# A nanobody against Cse2/CasB

The surface this nanobody covers joins the target's N-terminal segment and the helix after it with a central loop, a later helix and part of the C-terminal tail. It offers nonpolar patches bordered by polar and charged side chains. The target is the type I-E CRISPR-associated protein Cse2/CasB from Alphaproteobacteria.

Target sequence: MNDDPASPGAVILGWWGQNIGLRDSGAARALAARLRRNTDVEILCEAPVQELAPKLGLNSAGNARRLLRLVRVLAEFRDNSAESFAHRLGGSDPVLSPARFQRLLRADGDELTTALIRAARMLGPVETRRCNIARLGQDLLYWNDTTRMRWSFDYFHAPQPEAPQPIATETPA

Starting nanobody sequence: QLQLVESGGGLVQAGGSMRLSCAASRNKFIAEAGWHRQAPGKQRELVAKILGEYPSYADSVKGRFTISRDNTKNTVYLQMNSLKVEDTAVYYCAAIFINGTDFYWGQGTQVTVSS

Predicted complex (target, then binder):
């Protein structure tokens, strides 16, 4: 019996999976396209977006910018995978250059949203874009200096002791 | 401590069937789960996953493998039919639990398909 509450990231993953990540759904594809292209007000009029907002405590005009950033960025991804978005951008042969990544981390407001969307598009065509959706969603919800520092280590593929190790004595690479 | 416990692997002849199971050591709801495999000398590859109620499969196993879940047992299954020698690998389950954001991995179970 599970007594733990759902994390914000897991709530976001479930919402994304149902509304955007259904690859064989014309309705999901259409919603994702509207979230990528439409105005702020049009996006806030989408029923799935209004359904997500109270689950995250974002159901007010004062939180509209955070909600918009979240759903716009999530709409750029078609699949959920283990690696964080920053991990996917970085590594020894990075998709996003270190200078551009530094600028992304220093961005704020609408500039941050634009930089995140551009970075996602550098991963390739939309049908190939994947990352850890739960982590991305939670990080965007709580975008602070701690999150930016974690993204820096992820980008450089550094080991991170922030979570318990996977179960078992050995997990082959 | 939270663990993913795999079972059901072993030796099977080509054309045969096998079911793998992956259960959480504690009663925790799974948000997403999947099976990956790694053959000798190859990179780990995604075989099947299930997000909520929605399964998806690698092209190499479509029509032969079925992923399913039993939420009452917090268990995920991989039913493997029409097995081929090239399906021989260590199979790992992976899951995201509803109370976290990270994938957890099992220790792996060997599946060997003999001709």
């Amino acid at each position: 019996m599970n007594d733990d509450p759902a994390s914000p990231g897991a709530v976001i993953l479930g919402w994304w999976g149902q509304n955007i990540g259904l690859r064989d759904s014309g309705a999901a594809r259409a919603l994702a396209a509207r979230l990528r292209r439409n105005t702020d007000v049009e996006i806030l009029c989408e029923a799935p977006v209004q359904e997500l907002a109270p689950k995250l405590g974002l159901n007010s005009a004062g939180n509209a910018r955070r909600l918009l950033r979240l759903v716009r960025v999530l709409a750029e991804f078609r699949d959920n995978s283990a690696e964080s978005f920053a991990h996917r951008l970085g590594g020894s042969d990075p998709v996003l250059s270190p200078a551009r990544f530094q600028r992304l981390l220093r961005a704020d407001g609408d500039e941050l949203t634009t930089a995140l969307i551009r970075a996602a598009r550098m991963l390739g065509p939309v049908e190939t874009r994947r990352c850890n959706i739960a982590r991305l969603g939670q990080d965007l919800l709580y975008w602070n200096d701690t999150t930016r520092m974690r993204w820096s280590f992820d980008y450089f593929h550094a080991p991170q002791p922030e979570a318990p190790q996977p179960i078992a004595t050995e997990t082959p690479a | 401590q939270l663990q993913l416990v795999e079972s059901g692997g072993g030796l099977v002849q080509a054309g045969g069937s096998m079911r793998l199971s992956c259960a959480a050591s504690r009663n925790k709801f799974i948000a997403e789960a999947g099976w990956h495999r790694q053959a000798p000398g190859k990179q780990r590859e995604l075989v099947a996953k299930i997000l909520g109620e929605y399964p998806s499969y690698a092209d190499s196993v479509k029509g032969r493998f079925t992923i399913s879940r039993d939420n009452t047992k917090n268990t995920v299954y991989l039913q493997m039919n029409s097995l081929k020698v090239e399906d021989t690998a260590v199979y790992y389950c992976a899951a995201i639990f509803i109370n976290g954001t990270d994938f957890y991995w099992g220790q792996g179970t060997q599946v060997t398909v003999s001709s």

All structures and binding outcomes here come from computation, with nothing measured at the bench. Residues are numbered sequentially along each chain, without an antibody numbering scheme. Each trial alters the template, meaning the best design so far, within the nanobody's three binding loops, CDR1, CDR2 and CDR3.

## The salt bridges and the target's N terminus

Trial 1 changes D to Y at position 102, which is predicted to be highly detrimental to binding relative to the template. This CDR3 aspartate forms a salt bridge with target R135, and the variant cannot be placed reliably on the target. Tyrosine removes the charge and adds a bulky ring, and either could be responsible.

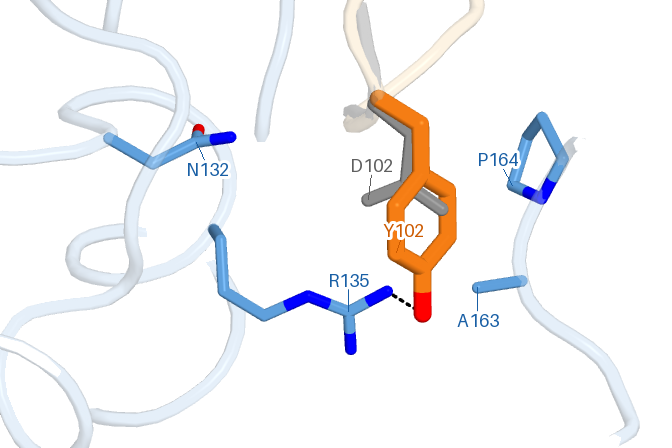
D to Y at position 102, with the old side chain in gray, the new one in orange, and target N132, R135, A163 and P164 in blue. Here and below, any dashes link polar atoms that lie close in one sampled model; some don't hold up in repeat predictions, and the text doesn't count them.

Trial 2 changes N to E at position 27 and Y to A at position 54, and the modelled variant seems to bind far less strongly than the template. Binder N27 only grazes target M1 and N2, while binder Y54 rests against target L22. No dependable binding position emerges for the variant, and the two changes cannot be judged separately.

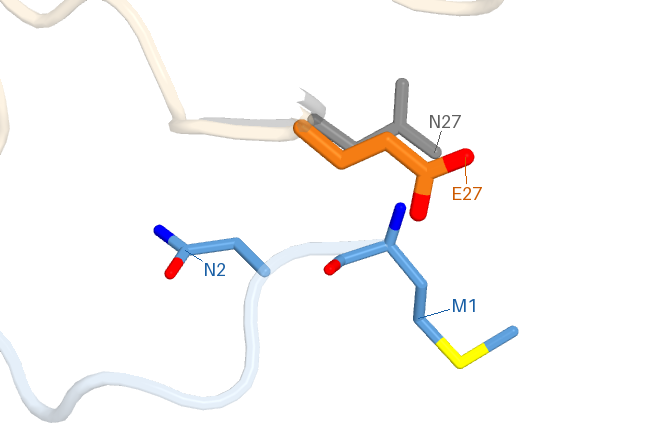
N to E at position 27, overlaid on the template's pose, with target M1 and N2.

Trial 3 changes K to I at position 28, and against the template the variant is computed to bind much more weakly. The lysine forms a salt bridge with target D4, which isoleucine cannot supply, and the variant's placement is uncertain. This template may rely on the charge pair, or a branched, nonpolar side chain may suit the polar surroundings poorly.

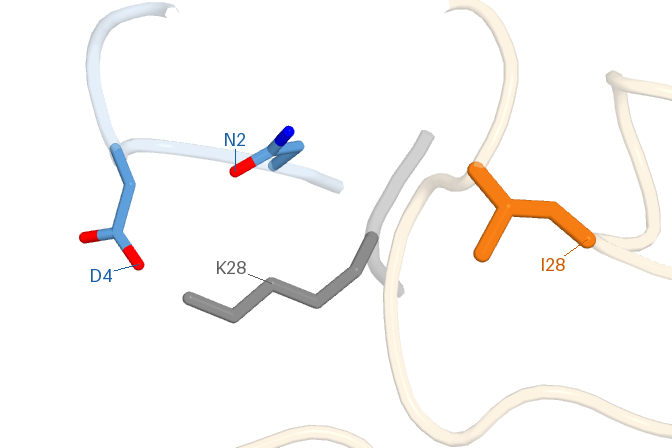
K to I at position 28, overlaid on the template's pose, with target N2 and D4.

Under trial 4's changes, N to I at position 27 and A to D at position 31, the interface is expected to become far weaker. Both original residues make only glancing contact, N27 with target M1 and N2, and A31 with target L13. A charge beside that leucine could be costly, but without a trustworthy model of the variant complex this remains a guess.

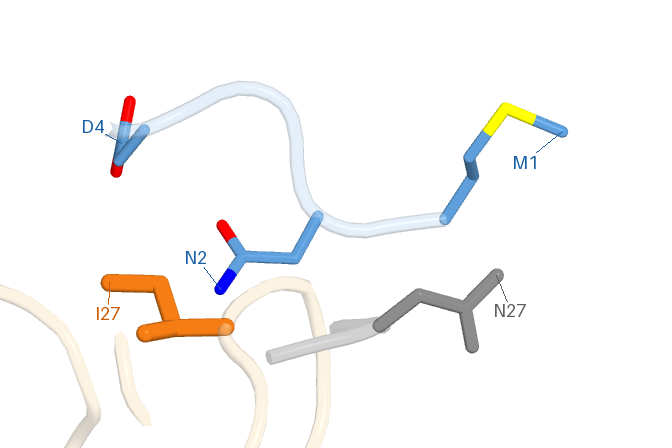
N to I at position 27, overlaid on the template's pose, with target M1, N2 and D4.

Trial 5 changes N to Y at position 27 alone, and its predicted effect on binding is unfavorable. The light contact with target M1 and N2 gives way to no consistent contact, and binder N99 loses its hydrogen bond and packing with target D4. A change in CDR1 thus appears able to disturb CDR3, perhaps because both meet the same target segment.

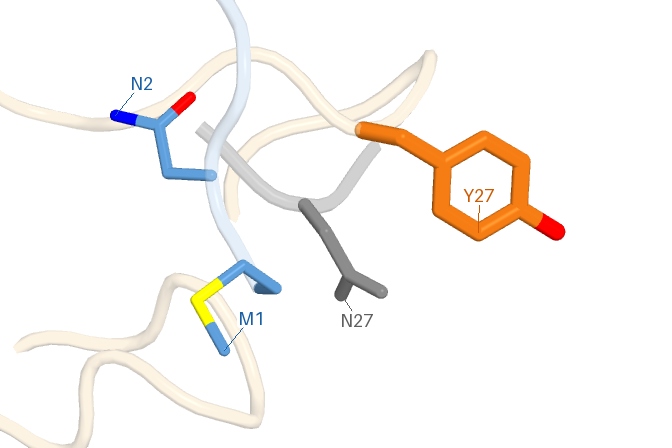
N to Y at position 27, with target M1 and N2.

## The central loop and neighboring helices

Should trial 6's changes be adopted, T to H at position 101 and F to V at position 103, the target is predicted to be held far more weakly. Binder T101 nestles against target A134, R135 and Q138, with a backbone hydrogen bond to target N132. Binder F103 covers target S81 and A82. The variant finds no convincing position, possibly because histidine crowds the helix, though neither change is tested alone.

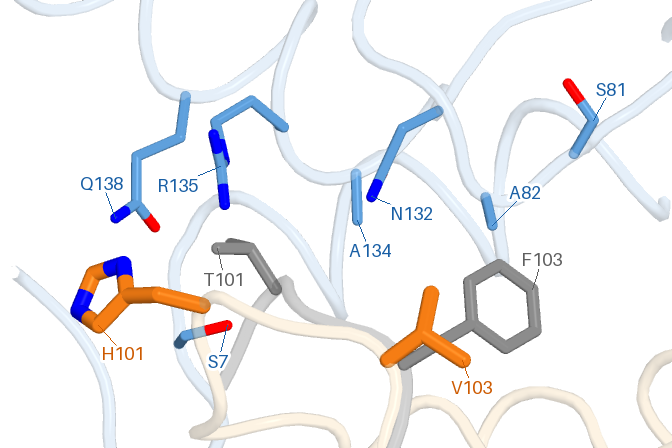
T to H at position 101 and F to V at position 103, overlaid on the template's pose, with target S81, A82, A134, R135 and Q138.

Trial 7 changes F to Y at position 103, which the prediction marks as likely detrimental to binding. Tyrosine keeps the packing against target S81 and A82 and adds a hydrogen bond to target N80, while the binder moves. These contacts do not explain the loss, but they show that an extra hydrogen bond need not improve a design.

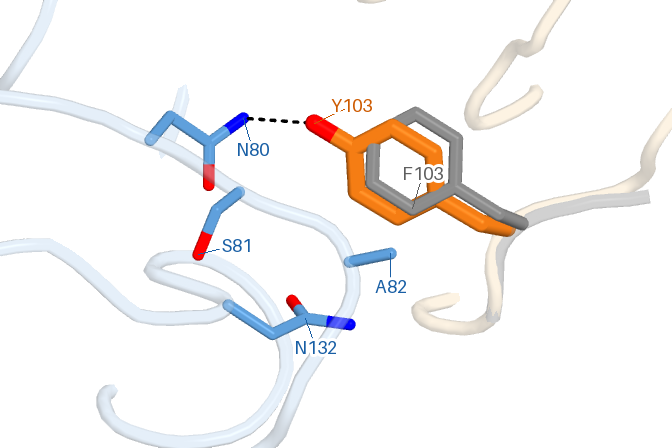
F to Y at position 103, with target N80, S81, A82 and N132.

Trial 8 changes E to F at position 32 and L to S at position 51, and the variant appears, as modelled, to bind far less strongly. Binder E32 hydrogen bonds to target N80, and binder L51 lies against target L13, W16 and G17. The variant has no reliable placement. Small, polar serine plausibly covers that nonpolar patch poorly, although the phenylalanine may also contribute.

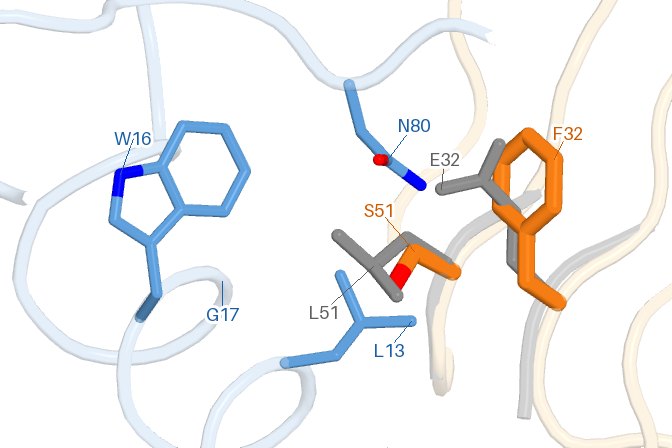
E to F at position 32 and L to S at position 51, overlaid on the template's pose, with target L13, W16, G17 and N80.

Trial 9 changes D to W at position 102 and F to M at position 103, and computed binding is much weaker than the template's. The changes remove the charge paired with target R135 and the ring over target S81 and A82, leaving the new contacts uncertain. Together with trial 1, this suggests that position 102 accommodates large aromatics poorly, though methionine's share is unknown.

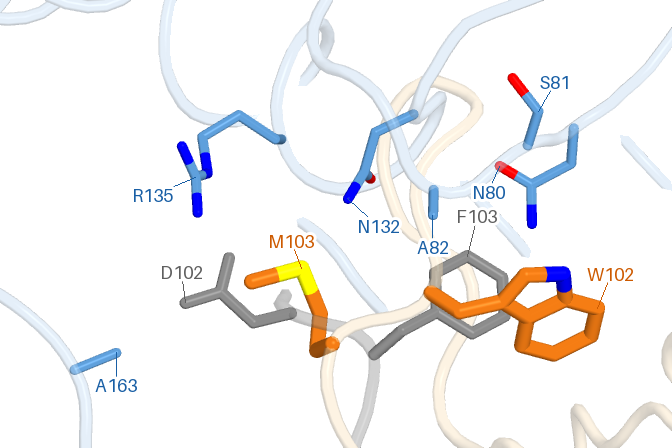
D to W at position 102 and F to M at position 103, overlaid on the template's pose, with target S81, A82 and R135.

Under trial 10's change, E to W at position 32, the interface is predicted to become stronger. Glutamate packs against target N80 and hydrogen bonds to it, whereas tryptophan only brushes target L13 and N80 as the binder repositions. The gain belongs to this single change, yet such light contacts hardly explain it. Removing a charge from a partly buried site may help. The variant becomes the template.

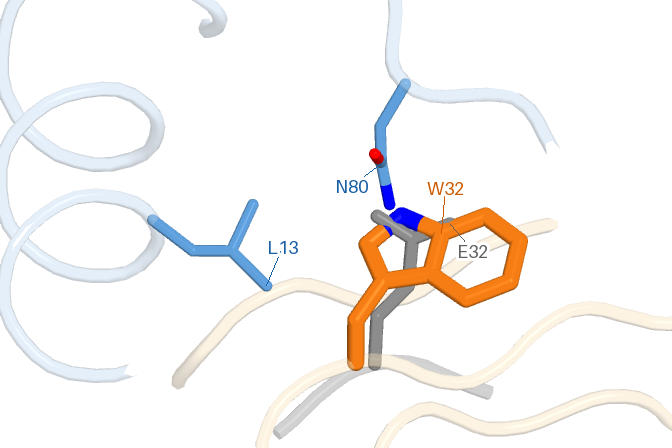
E to W at position 32, with target L13 and N80.

## The CDR2 edge and the CDR3 tip

Trial 11 changes Y to N at position 54 and I to T at position 98, with a favorable computed effect on binding. Binder N54 still lies against target L22. Binder T98 keeps the backbone hydrogen bond with target S7 but gives up packing against target A6.

As the binder shifts, its R44 meets target I167, its I96 meets target A134, and its D102 nears the like charge of target E162. Target D4 loses its salt bridge with binder K28 and its packing with binder N99, so that bridge appears dispensable here. Both changes enter the template, and neither can claim the gain alone.

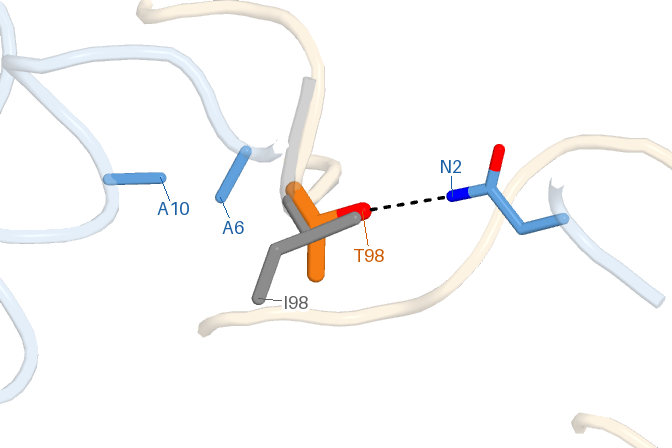
I to T at position 98, with target N2, A6 and A10.

If trial 12's changes are adopted, T to G at position 98 and G to S at position 100, the target is expected to be held far more weakly. Both positions retain their backbone hydrogen bonds to target S7. The binder moves, its K28 regaining the salt bridge with target D4 and its R44 leaving target I167. These contacts do not account for so large a loss, but moving a glycine may alter the turn's preferred shape.

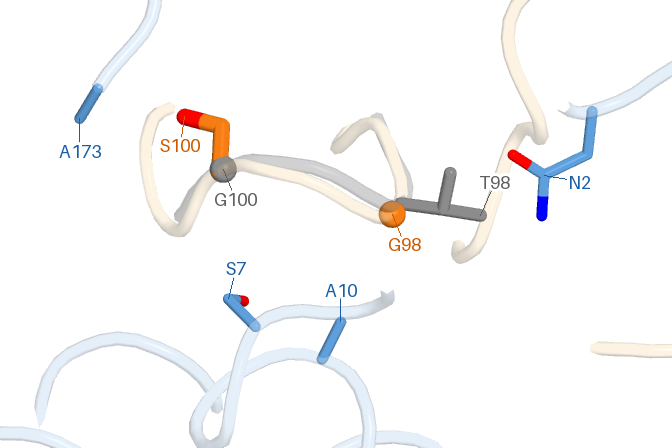
T to G at position 98 and G to S at position 100, with target N2, S7 and A10.

Trial 13 changes S to G at position 56 and T to V at position 101, a pair predicted to benefit binding. Glycine gives up serine's hydrogen bond to target R23. Valine keeps threonine's contacts with target N132, A134, R135 and Q138 and adds target G9. In the adjusted pose, binder W32 and R44 leave target L13 and I167, respectively, and binder D102 draws away from target E162.

Valine resembles threonine with a methyl in place of the hydroxyl, which may suit this closely packed site, although its effect is not isolated. Both changes are carried forward.

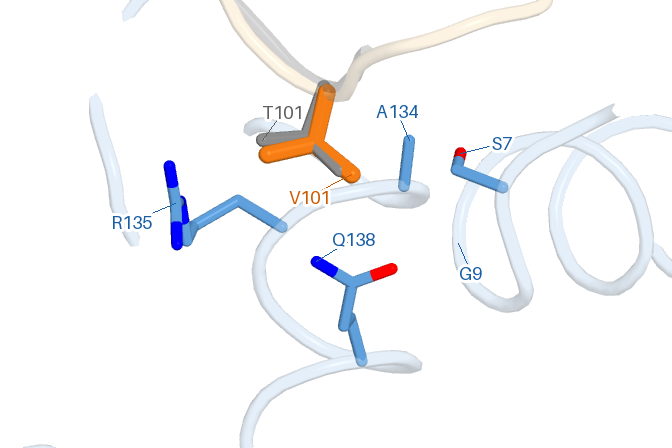
T to V at position 101, with target G9, A134, R135 and Q138.

## Side chains around target N80 to A82

Trial 14 changes D to K at position 102 and F to Y at position 103, and the modelled variant seems to bind about as strongly as the template. Lysine loses the salt bridge with target R135 and finds no lasting partner. Tyrosine keeps target S81 and A82 but loses target N80 and N132. The bridge therefore looks nonessential in this setting, and the contrast with trial 7 suggests that tyrosine's effect depends on its neighbors. The template stays.

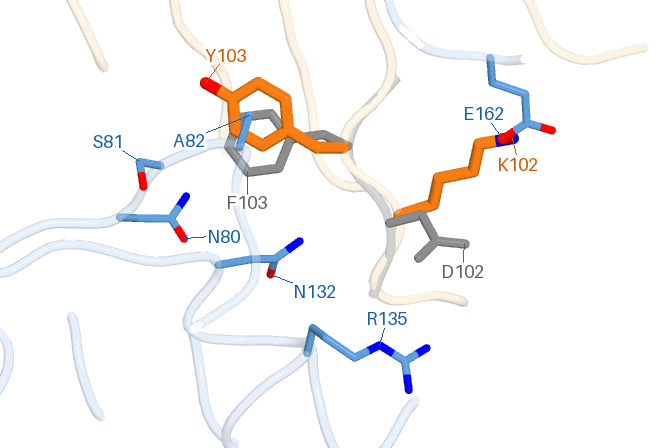
D to K at position 102 and F to Y at position 103, with target S81, A82, R135 and E162.

Trial 15 changes F to S at position 29 and F to A at position 103, and compared with the template the variant is computed to bind more tightly. Packing between position 29 and target N2 fades to a light touch. Where binder F103 meets target N80, S81, A82 and N132, alanine retains only A82.

The binder resettles, and its W32 gains target S81, while its N54 leaves target L22 and its I96 leaves target L13 and A134. Removing a ring may give the tryptophan room against the central loop, but either change could drive the gain. Both join the template.

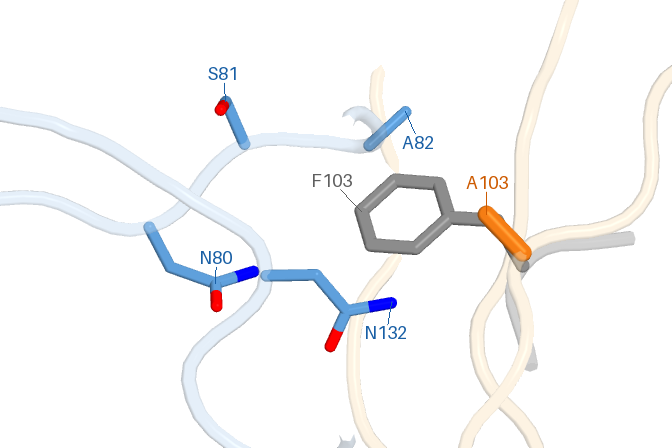
F to A at position 103, with target N80, S81, A82 and N132.

Under trial 16's changes, K to Q at position 28 and W to Y at position 32, the interface is expected to weaken. Binder K28 only skims target N2, whereas glutamine, in a shifted pose, meets target D3 and hydrogen bonds to the backbone of target D4. Tyrosine keeps tryptophan's packing against target N80 and S81 and bonds to the N80 backbone, but loses target A82. The broader ring may be worth more than the added hydrogen bonds, though the paired changes leave this open.

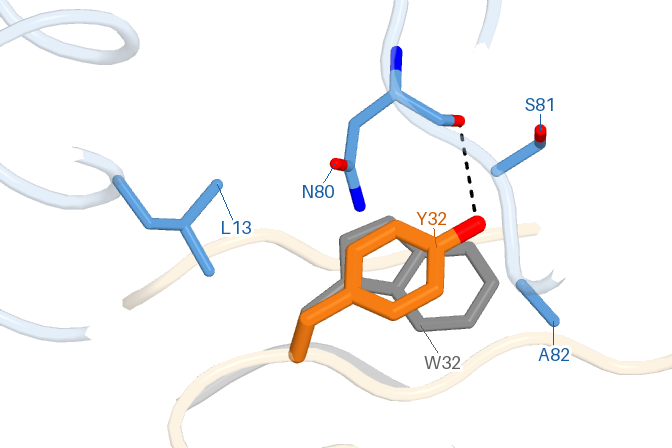
W to Y at position 32, with target L13, N80, S81 and A82.

## The whole interface

The best design comes from trial 15. It carries S29, W32, N54, G56, T98, V101 and A103, has a confidently modelled interface, and is predicted to bind far better than the starting nanobody.

Final sequence: QLQLVESGGGLVQAGGSMRLSCAASRNKSIAWAGWHRQAPGKQRELVAKILGENPGYADSVKGRFTISRDNTKNTVYLQMNSLKVEDTAVYYCAAIFTNGVDAYWGQGTQVTVSS

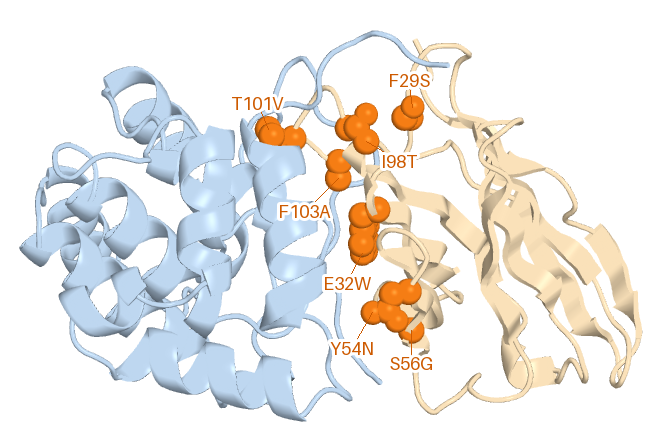
The final complex, with the target in pale blue, the binder in pale orange, and side chains that differ from the start as orange spheres.

The predictions favor a binder whose CDR3 makes backbone hydrogen bonds to target S7 and N132, with T98 and G100 in the turn and a compact valine at 101 against the helices. They favor tryptophan at 32 over target N80 to A82, accompanied by small residues at 29 and 103. Binder L51 covers the nonpolar patch at target L13 and W16, binder K49 pairs with target D79, and binder N99 hydrogen bonds to target D4, although none of these three is tested alone. Binder D102 pairs with target R135 but appears replaceable in at least one setting.

The predictions disfavor tyrosine at 27, isoleucine at 28 and large aromatics at 102, at least in the starting design, and they later disfavor moving the CDR3 glycine. On this surface, they appear to reward a good fit of shapes more than additional polar contacts.